# Mutating a nanobody against pyridoxamine 5'-phosphate oxidase

The target is pyridoxamine 5'-phosphate oxidase from Aquificota.

Target sequence: MLPKELFDLMRELSIFPAVLATVDAGGDMHQTFITWLYPIEQNLIRMALSSNSKSAQNMIQTQKASLFFFAPNTAIACYGSVRLVKERIESVKFPVNVFEMEVQKVENCLFPGGTVLGVVPFMHTGNLQKAAELDSLVLEALKG

Starting nanobody, numbered sequentially along the chain: EVQLVESGGGLVQAGGSLRLSCVASGIRIRLREIAWYRQPPGNERDWVATISFYAYEYADSVKGRFTVSRDNAKNTLYLQMNSLEPEDTATYYCWDLKKRIWGQGTLVTVSS

A model of the two together, with the target as the first chain:
């Protein structure tokens, strides 16, 4: 299960930078940066991706994923099974899949002698007002 | 629930400096993406600068003259404006990206 402090922080931020790792049917790994993720419960995380992305295709094929989180005093890998819960978000004008991960394993990746000071710095670029609107629509779909 | 209140605007001569404040309530600004915008008289709102966590970015027209910062204990965002020019005359707003909330604005007038 996600640690309570991380779970609360992810819900407070709503847009949370993380690394998503997936595998294809041949066992080849893929990693990408993701921000559209929201923990419904400490063991249940929803995420949104372009349906054309390699990560979305991998998750449909193998139903496995890992999320890696950085936060204050936190470096955590979550592993679990994923399923497609929405093929698209009607309010979003391009094809976005919604997946749900059931967290099966949580691994503390900190080692003695080091720690993480904060969440990965992230900011939107380009048209900030359009980005904010899109984030709001996606987050609403993740929560419902 | 969420409010942003700007202050510190006023009349200043070209070459002068001002510091604007944006006091937030209902959110913790330490982890927020918040932007400064300005609206020149008779024009649309233009992006000025953004602060997110410990990262920041500026519009080309203000780079080297304007600096964003924040004081987490006071839940306040600042815009330090140096070497002001008449074209910096505008109403300045802060904007919280997550909630899409504007402050009321503070007027800055730069005289030549």
């Amino acid at each position: 299960m996600l640690p309570k402090e991380l779970f609360d922080l992810m819900r407070e931020l709503s847009i949370f930078p993380a690394v998503l790792a997936t595998v294809d049917a041949g066992g080849d790994m893929h990693q990408t940066f993701i921000t559209w993720l929201y923990p419904i419960e400490q063991n249940l995380i929803r995420m949104a991706l372009s349906s054309n992305s390699k990560s979305a295709q991998n998750m449909i094929q193998t139903q496995k994923a890992s999320l890696f989180f950085f936060a204050p005093n936190t470096a955590i890998a979550c592993y679990g099974s994923v399923r497609l819960v929405k093929e698209r978000i009607e309010s979003v004008k391009f094809p976005v899949n919604v997946f749900e991960m059931e967290v099966q394993k949580v691994e503390n990746c900190l080692f003695p002698g080091g720690t993480v000071l904060g969440v990965v710095p992230f900011m939107h670029t380009g048209n900030l007002q359009k980005a904010a609107e899109l984030d709001s629509l996606v987050l609403e779909a993740l929560k419902g | 629930e969420v409010q942003l209140v700007e202050s510190g605007g006023g009349l200043v001569q070209a070459g002068g400096s001002l510091r604007l404040s944006c006091v937030a309530s209902g959110i913790r600004i330490r982890l927020r993406e918040i932007a400064w915008y300005r609206q020149p008289p008779g024009n649309e709102r233009d992006w000025v600068a953004t602060i997110s966590f410990y990262a920041y970015e500026y519009a080309d027209s203000v780079k080297g003259r304007f600096t964003v910062s924040r004081d987490n204990a006071k839940n306040t965002l600042y815009l330090q404006m140096n070497s002001l020019e008449p074209e910096d005359t505008a109403t300045y707003y802060c904007w919280d990206l997550k909630k899409r909330i504007w402050g009321q604005g503070t007027l800055v007038t730069v005289s030549s």

All structures and binding effects described here are computed predictions, not measurements.

## Design 1: A55→Y

The binder's A55, in CDR2, only grazes target M123. How does A55→Y rate as a change to binding?

Prediction: Very harmful, most likely. The model cannot place this design reliably on the target. A tyrosine ring may be too bulky here, and the starting nanobody remains the parent.

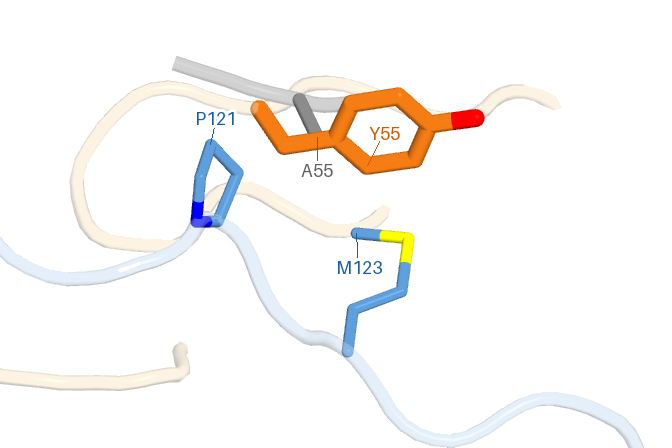
A55→Y beside target P121 and M123, with the old side chain gray, the new one orange and target residues blue. Each close-up shows one of several predicted models, with close polar atoms joined by dashes; only those that persist from model to model count as bonds in the text.

## Design 2: S52→V and F53→Q

In the binder's CDR2, S52 hydrogen-bonds to the backbone of target F122 and touches M123, while F53 rests against target V119 and P121. Do S52→V and F53→Q together raise, lower or preserve binding?

Prediction: They raise it, and this design becomes the parent. V52 loses the hydrogen bond but still touches M123. Q53 keeps both contacts and adds a hydrogen bond to the V119 backbone. Elsewhere, binder L31 reaches target L9, and binder K98 loses its bond to the backbone of target E12. Glutamine's new bond may help, but neither mutation is tested alone.

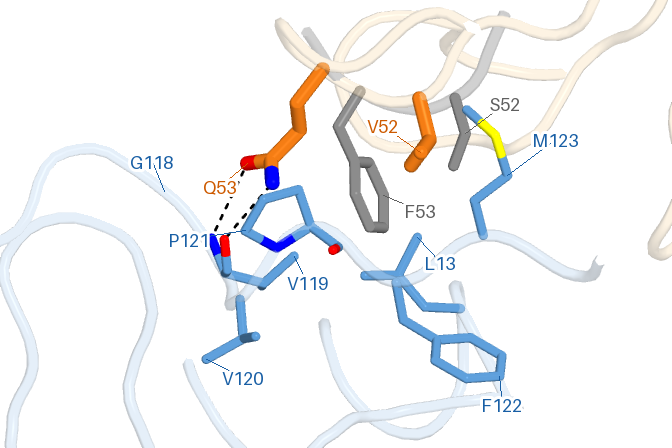
S52→V and F53→Q with target L13 and the stretch from G118 to M123.

## Design 3: R28→N

The binder's R28, in CDR1, forms a salt bridge with target E12. After R28→N, how well does the nanobody bind?

Prediction: Probably about as well as before. N28 hardly reaches E12, so the salt bridge seems to contribute little, as is common for charge pairs exposed to water. The parent is kept.

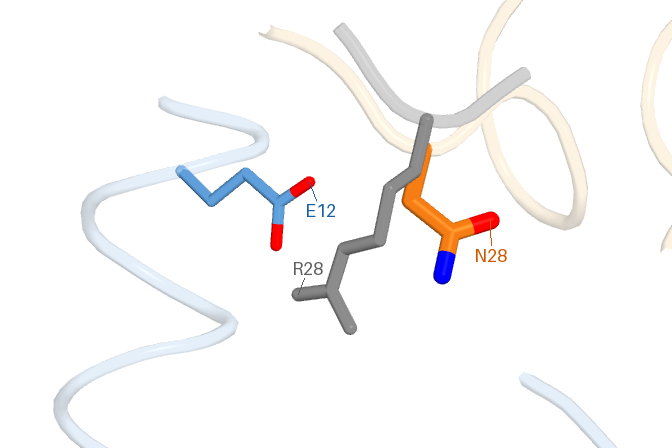
R28→N beside target E12.

## Design 4: R100→I

The binder's R100, in CDR3, lies against target A132 and hydrogen-bonds to S136 on the same helix. Is R100→I beneficial, harmful or neutral?

Prediction: Harmful, most likely, so R100 stays. I100 touches target A132 and E133, but its side chain cannot hydrogen-bond to S136, which may explain the loss. Contact with target P121 also shifts from binder Q53 to V52.

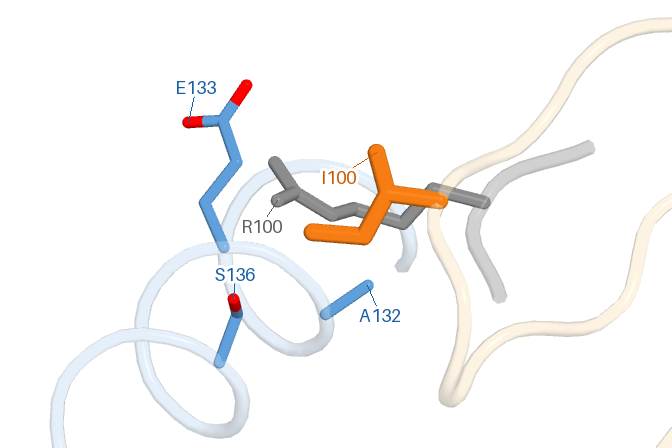
R100→I with target A132, E133 and S136.

## Design 5: E33→T

The binder's E33, in CDR1, sits against target M123 and H124, hydrogen-bonding to both the backbone and side chain of H124. Does E33→T raise, lower or preserve binding?

Prediction: It lowers it sharply, and the parent stands. T33 makes no lasting contact with the target. Other contacts shift too, with binder R28 losing its salt bridge and V52 leaving target M123. Threonine is probably too short to replace glutamate's bonds.

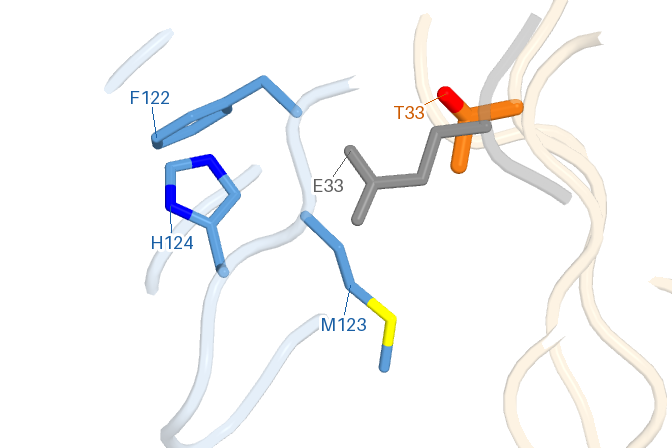
E33→T with target F122, M123 and H124.

## Design 6: E33→I

Isoleucine now replaces the same binder glutamate, the partner of target M123 and H124. How well does the nanobody bind after E33→I?

Prediction: Probably far less well than the parent, which is retained. No dependable binding arrangement emerges. A hydrocarbon side chain cannot accept hydrogen bonds from H124, a likely cause.

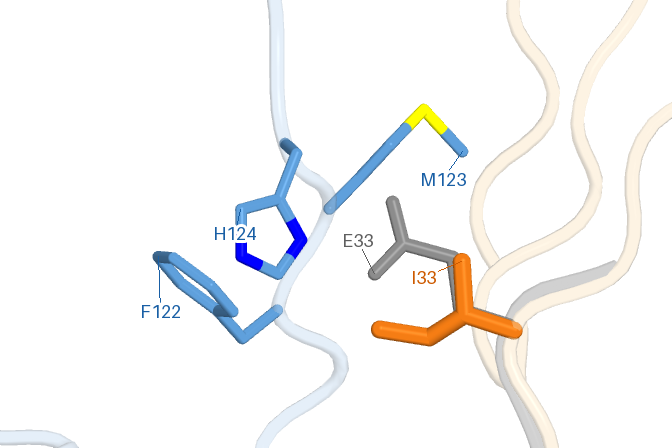
E33→I laid onto the parent's pose, near target F122, M123 and H124.

## Design 7: E33→D and Y54→V

Binder E33 bonds to target H124, and binder Y54, in CDR2, leans on target P121. How do E33→D and Y54→V rate as a pair?

Prediction: Very harmful, most likely, and neither is kept. The nanobody's placement becomes uncertain. Aspartate retains the charge but is one carbon shorter, so reach may matter, though removing the tyrosine ring could also be responsible.

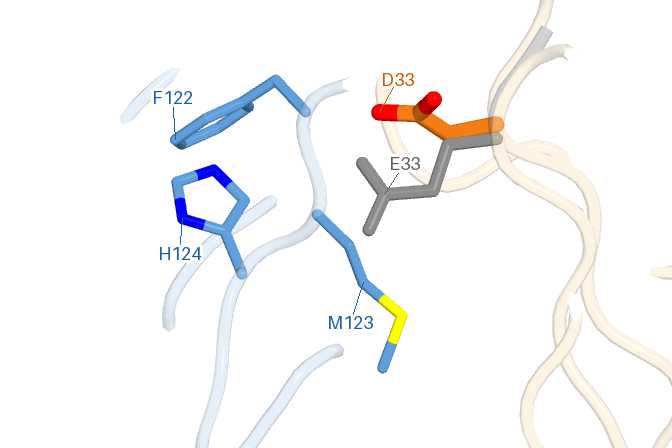
E33→D with target F122, M123 and H124.

## Design 8: R100→H

Binder R100 touches target A132 and hydrogen-bonds to target S136. Does R100→H strengthen, weaken or preserve binding?

Prediction: It weakens it, so arginine stays. H100 touches A132 and bonds to its backbone instead, while binder K98 shifts its packing from target L13 and S14 to I15. Like isoleucine, histidine misses S136, suggesting that arginine's long polar reach is useful.

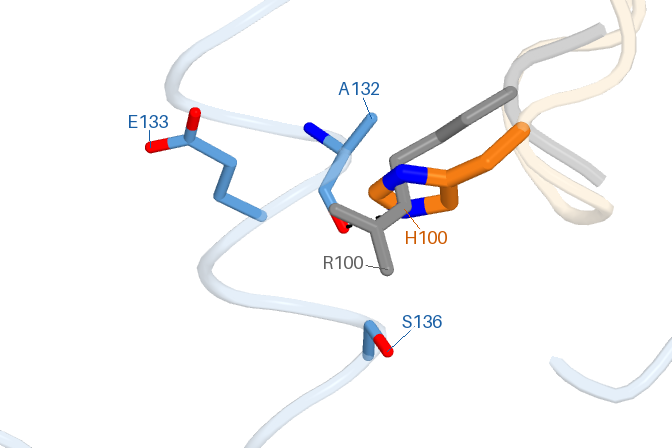
R100→H with target A132, E133 and S136.

## Design 9: E33→P

Proline takes the place of binder E33, which contacts target M123 and H124. After E33→P, how well does this design bind?

Prediction: Probably much less well, and it is set aside. P33 has no stable target contact. New hydrogen bonds from binder R30 and K98 to the target backbone, at L117 and L13 respectively, apparently cannot make up for those lost at H124.

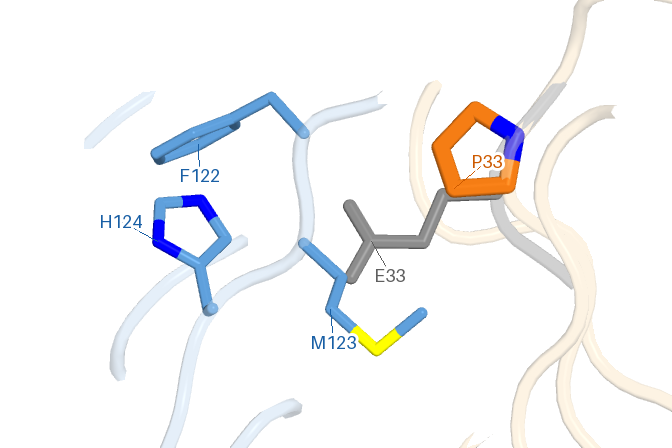
E33→P with target F122, M123 and H124.

## Design 10: L97→N

The binder's L97, in CDR3, nestles against target H124 and A132. How does L97→N rate as a change to binding?

Prediction: Harmful, most likely, so L97 remains. N97 only brushes target H124, L128, A132 and D135. Its smaller, polar side chain probably fills this partly hydrophobic space less well.

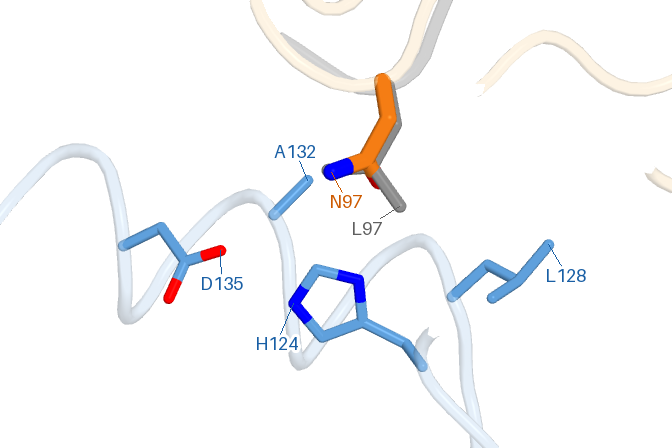
L97→N among target H124, L128, A132 and D135.

## Design 11: Y56→L and W95→S

Binder Y56, in CDR2, skims target M123, while binder W95, in CDR3, covers target L128, Q129 and A132. Do Y56→L and W95→S raise, lower or preserve binding?

Prediction: They lower it greatly, and both are dropped. The model finds no convincing complex. Losing tryptophan's broad contact with the helix is a plausible cause, but the two effects cannot be separated.

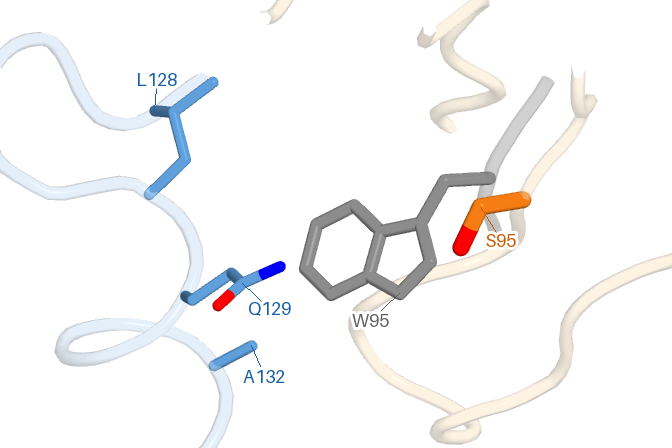
W95→S with target L128, Q129 and A132.

## Design 12: L31→Y

The binder's L31, in CDR1, touches target L9 and L13. After L31→Y, how well does the nanobody bind?

Prediction: Probably better than before, making this the parent. Y31 keeps both leucine contacts and extends to target P72 and V119, although binder Q53 loses contact with target P121. The larger ring seems to span a hydrophobic patch that leucine only partly covers.

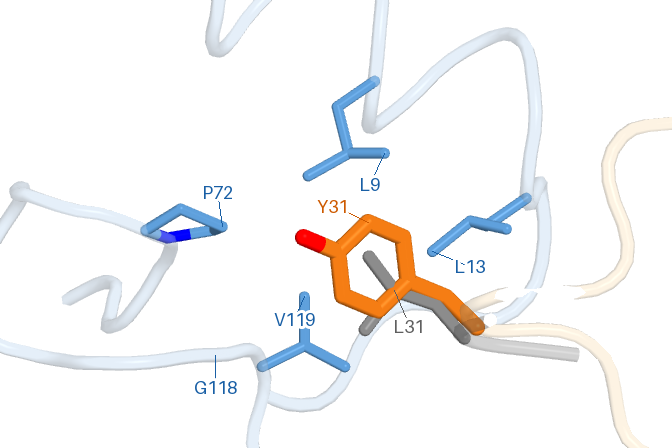
L31→Y among target L9, L13, P72, G118 and V119.

## Design 13: K98→P

The binder's K98, in CDR3, lies along target L13 and S14 and hydrogen-bonds to S14. Is K98→P beneficial, harmful or neutral?

Prediction: Beneficial, most likely, and it is carried forward. P98 scarcely meets either residue, so the contacts do not explain the gain. Proline might stiffen the loop in a suitable shape.

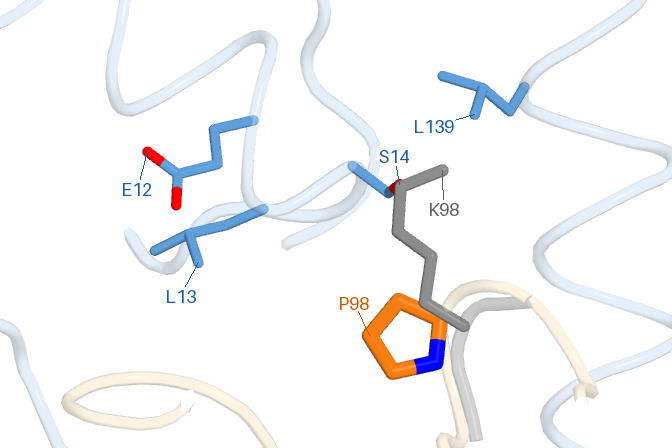
K98→P with target E12, L13, S14 and L139.

## Design 14: Y31→I

Binder Y31 spans target L9, L13, P72 and V119. Does Y31→I raise, lower or preserve binding?

Prediction: It lowers it, so tyrosine stays. I31 contacts only target E12 and L13, and binder Q53 loses touch with target G118. Like leucine, isoleucine appears too short to bridge the patch.

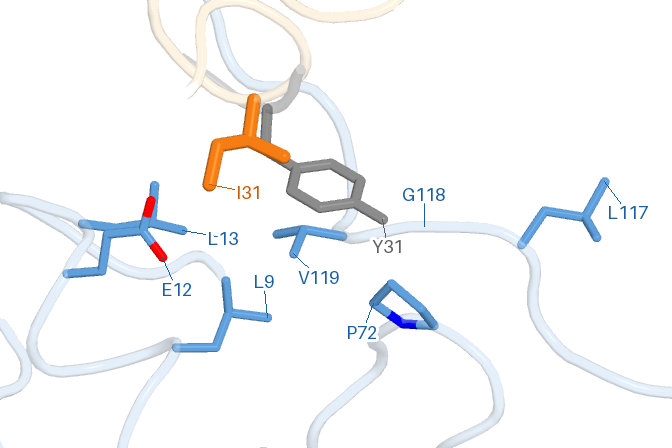
Y31→I with target residues including L9, E12, L13, P72 and V119.

## Design 15: R28→S

In the parent, binder R28 still forms its salt bridge with target E12. How well does the nanobody bind after R28→S?

Prediction: Probably about as well as before, and the parent is unchanged. S28 makes only glancing contact with E12, and binder Y31 slips off target L13. As with asparagine, the salt bridge looks dispensable.

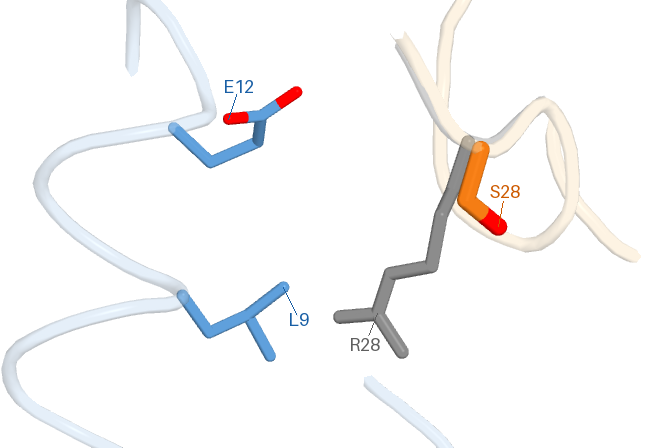
R28→S near target L9 and E12.

## Design 16: R28→M and V52→T

Binder R28 pairs with target E12, and binder V52 sits against target P121 and M123. How do R28→M and V52→T rate together?

Prediction: Very harmful, most likely, and neither is adopted. M28 hydrogen-bonds to E12 through its own backbone, while T52 keeps M123 but loses P121. Because position 28 tolerates other mutations, suspicion falls on threonine's hydroxyl in a nonpolar spot, though no design isolates it.

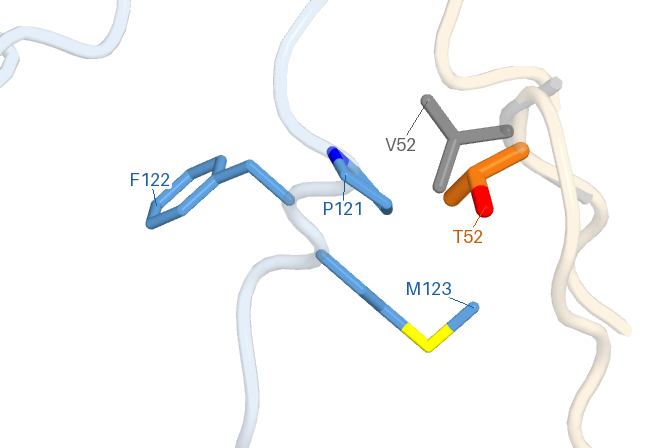
V52→T with target P121, F122 and M123.

## What this target wants from a binder

The best design overall is design 13, carrying L31→Y, S52→V, F53→Q and K98→P. It is predicted to bind far better than the starting nanobody.

Final sequence: EVQLVESGGGLVQAGGSLRLSCVASGIRIRYREIAWYRQPPGNERDWVATIVQYAYEYADSVKGRFTVSRDNAKNTLYLQMNSLEPEDTATYYCWDLPKRIWGQGTLVTVSS

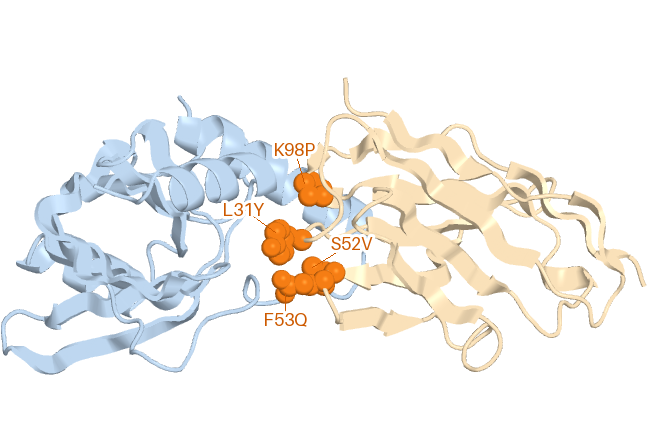
The final complex, with the target pale blue, the binder pale orange and side chains that differ from the start as orange spheres.

The predictions most clearly favor glutamate at binder position 33, hydrogen-bonded to target H124. They also favor tyrosine at 31, reaching from target L9 and L13 to P72 and V119. Against the target helix running through L128 to S136, they prefer a hydrophobic leucine at 97, a long, hydrogen-bonding arginine at 100 and probably a broad tryptophan at 95.

Along the target loop from G118 to M123, binder V52 and Q53 are favored as a pair, combining nonpolar packing with a bond to the target backbone. Proline is preferred to lysine at binder position 98, while 28 accepts asparagine or serine with little predicted change.

The predictions argue against replacing binder E33, shortening 31 or 100, making 97 polar or putting tyrosine at 55. They also disfavor combining Y56→L with W95→S, or R28→M with V52→T.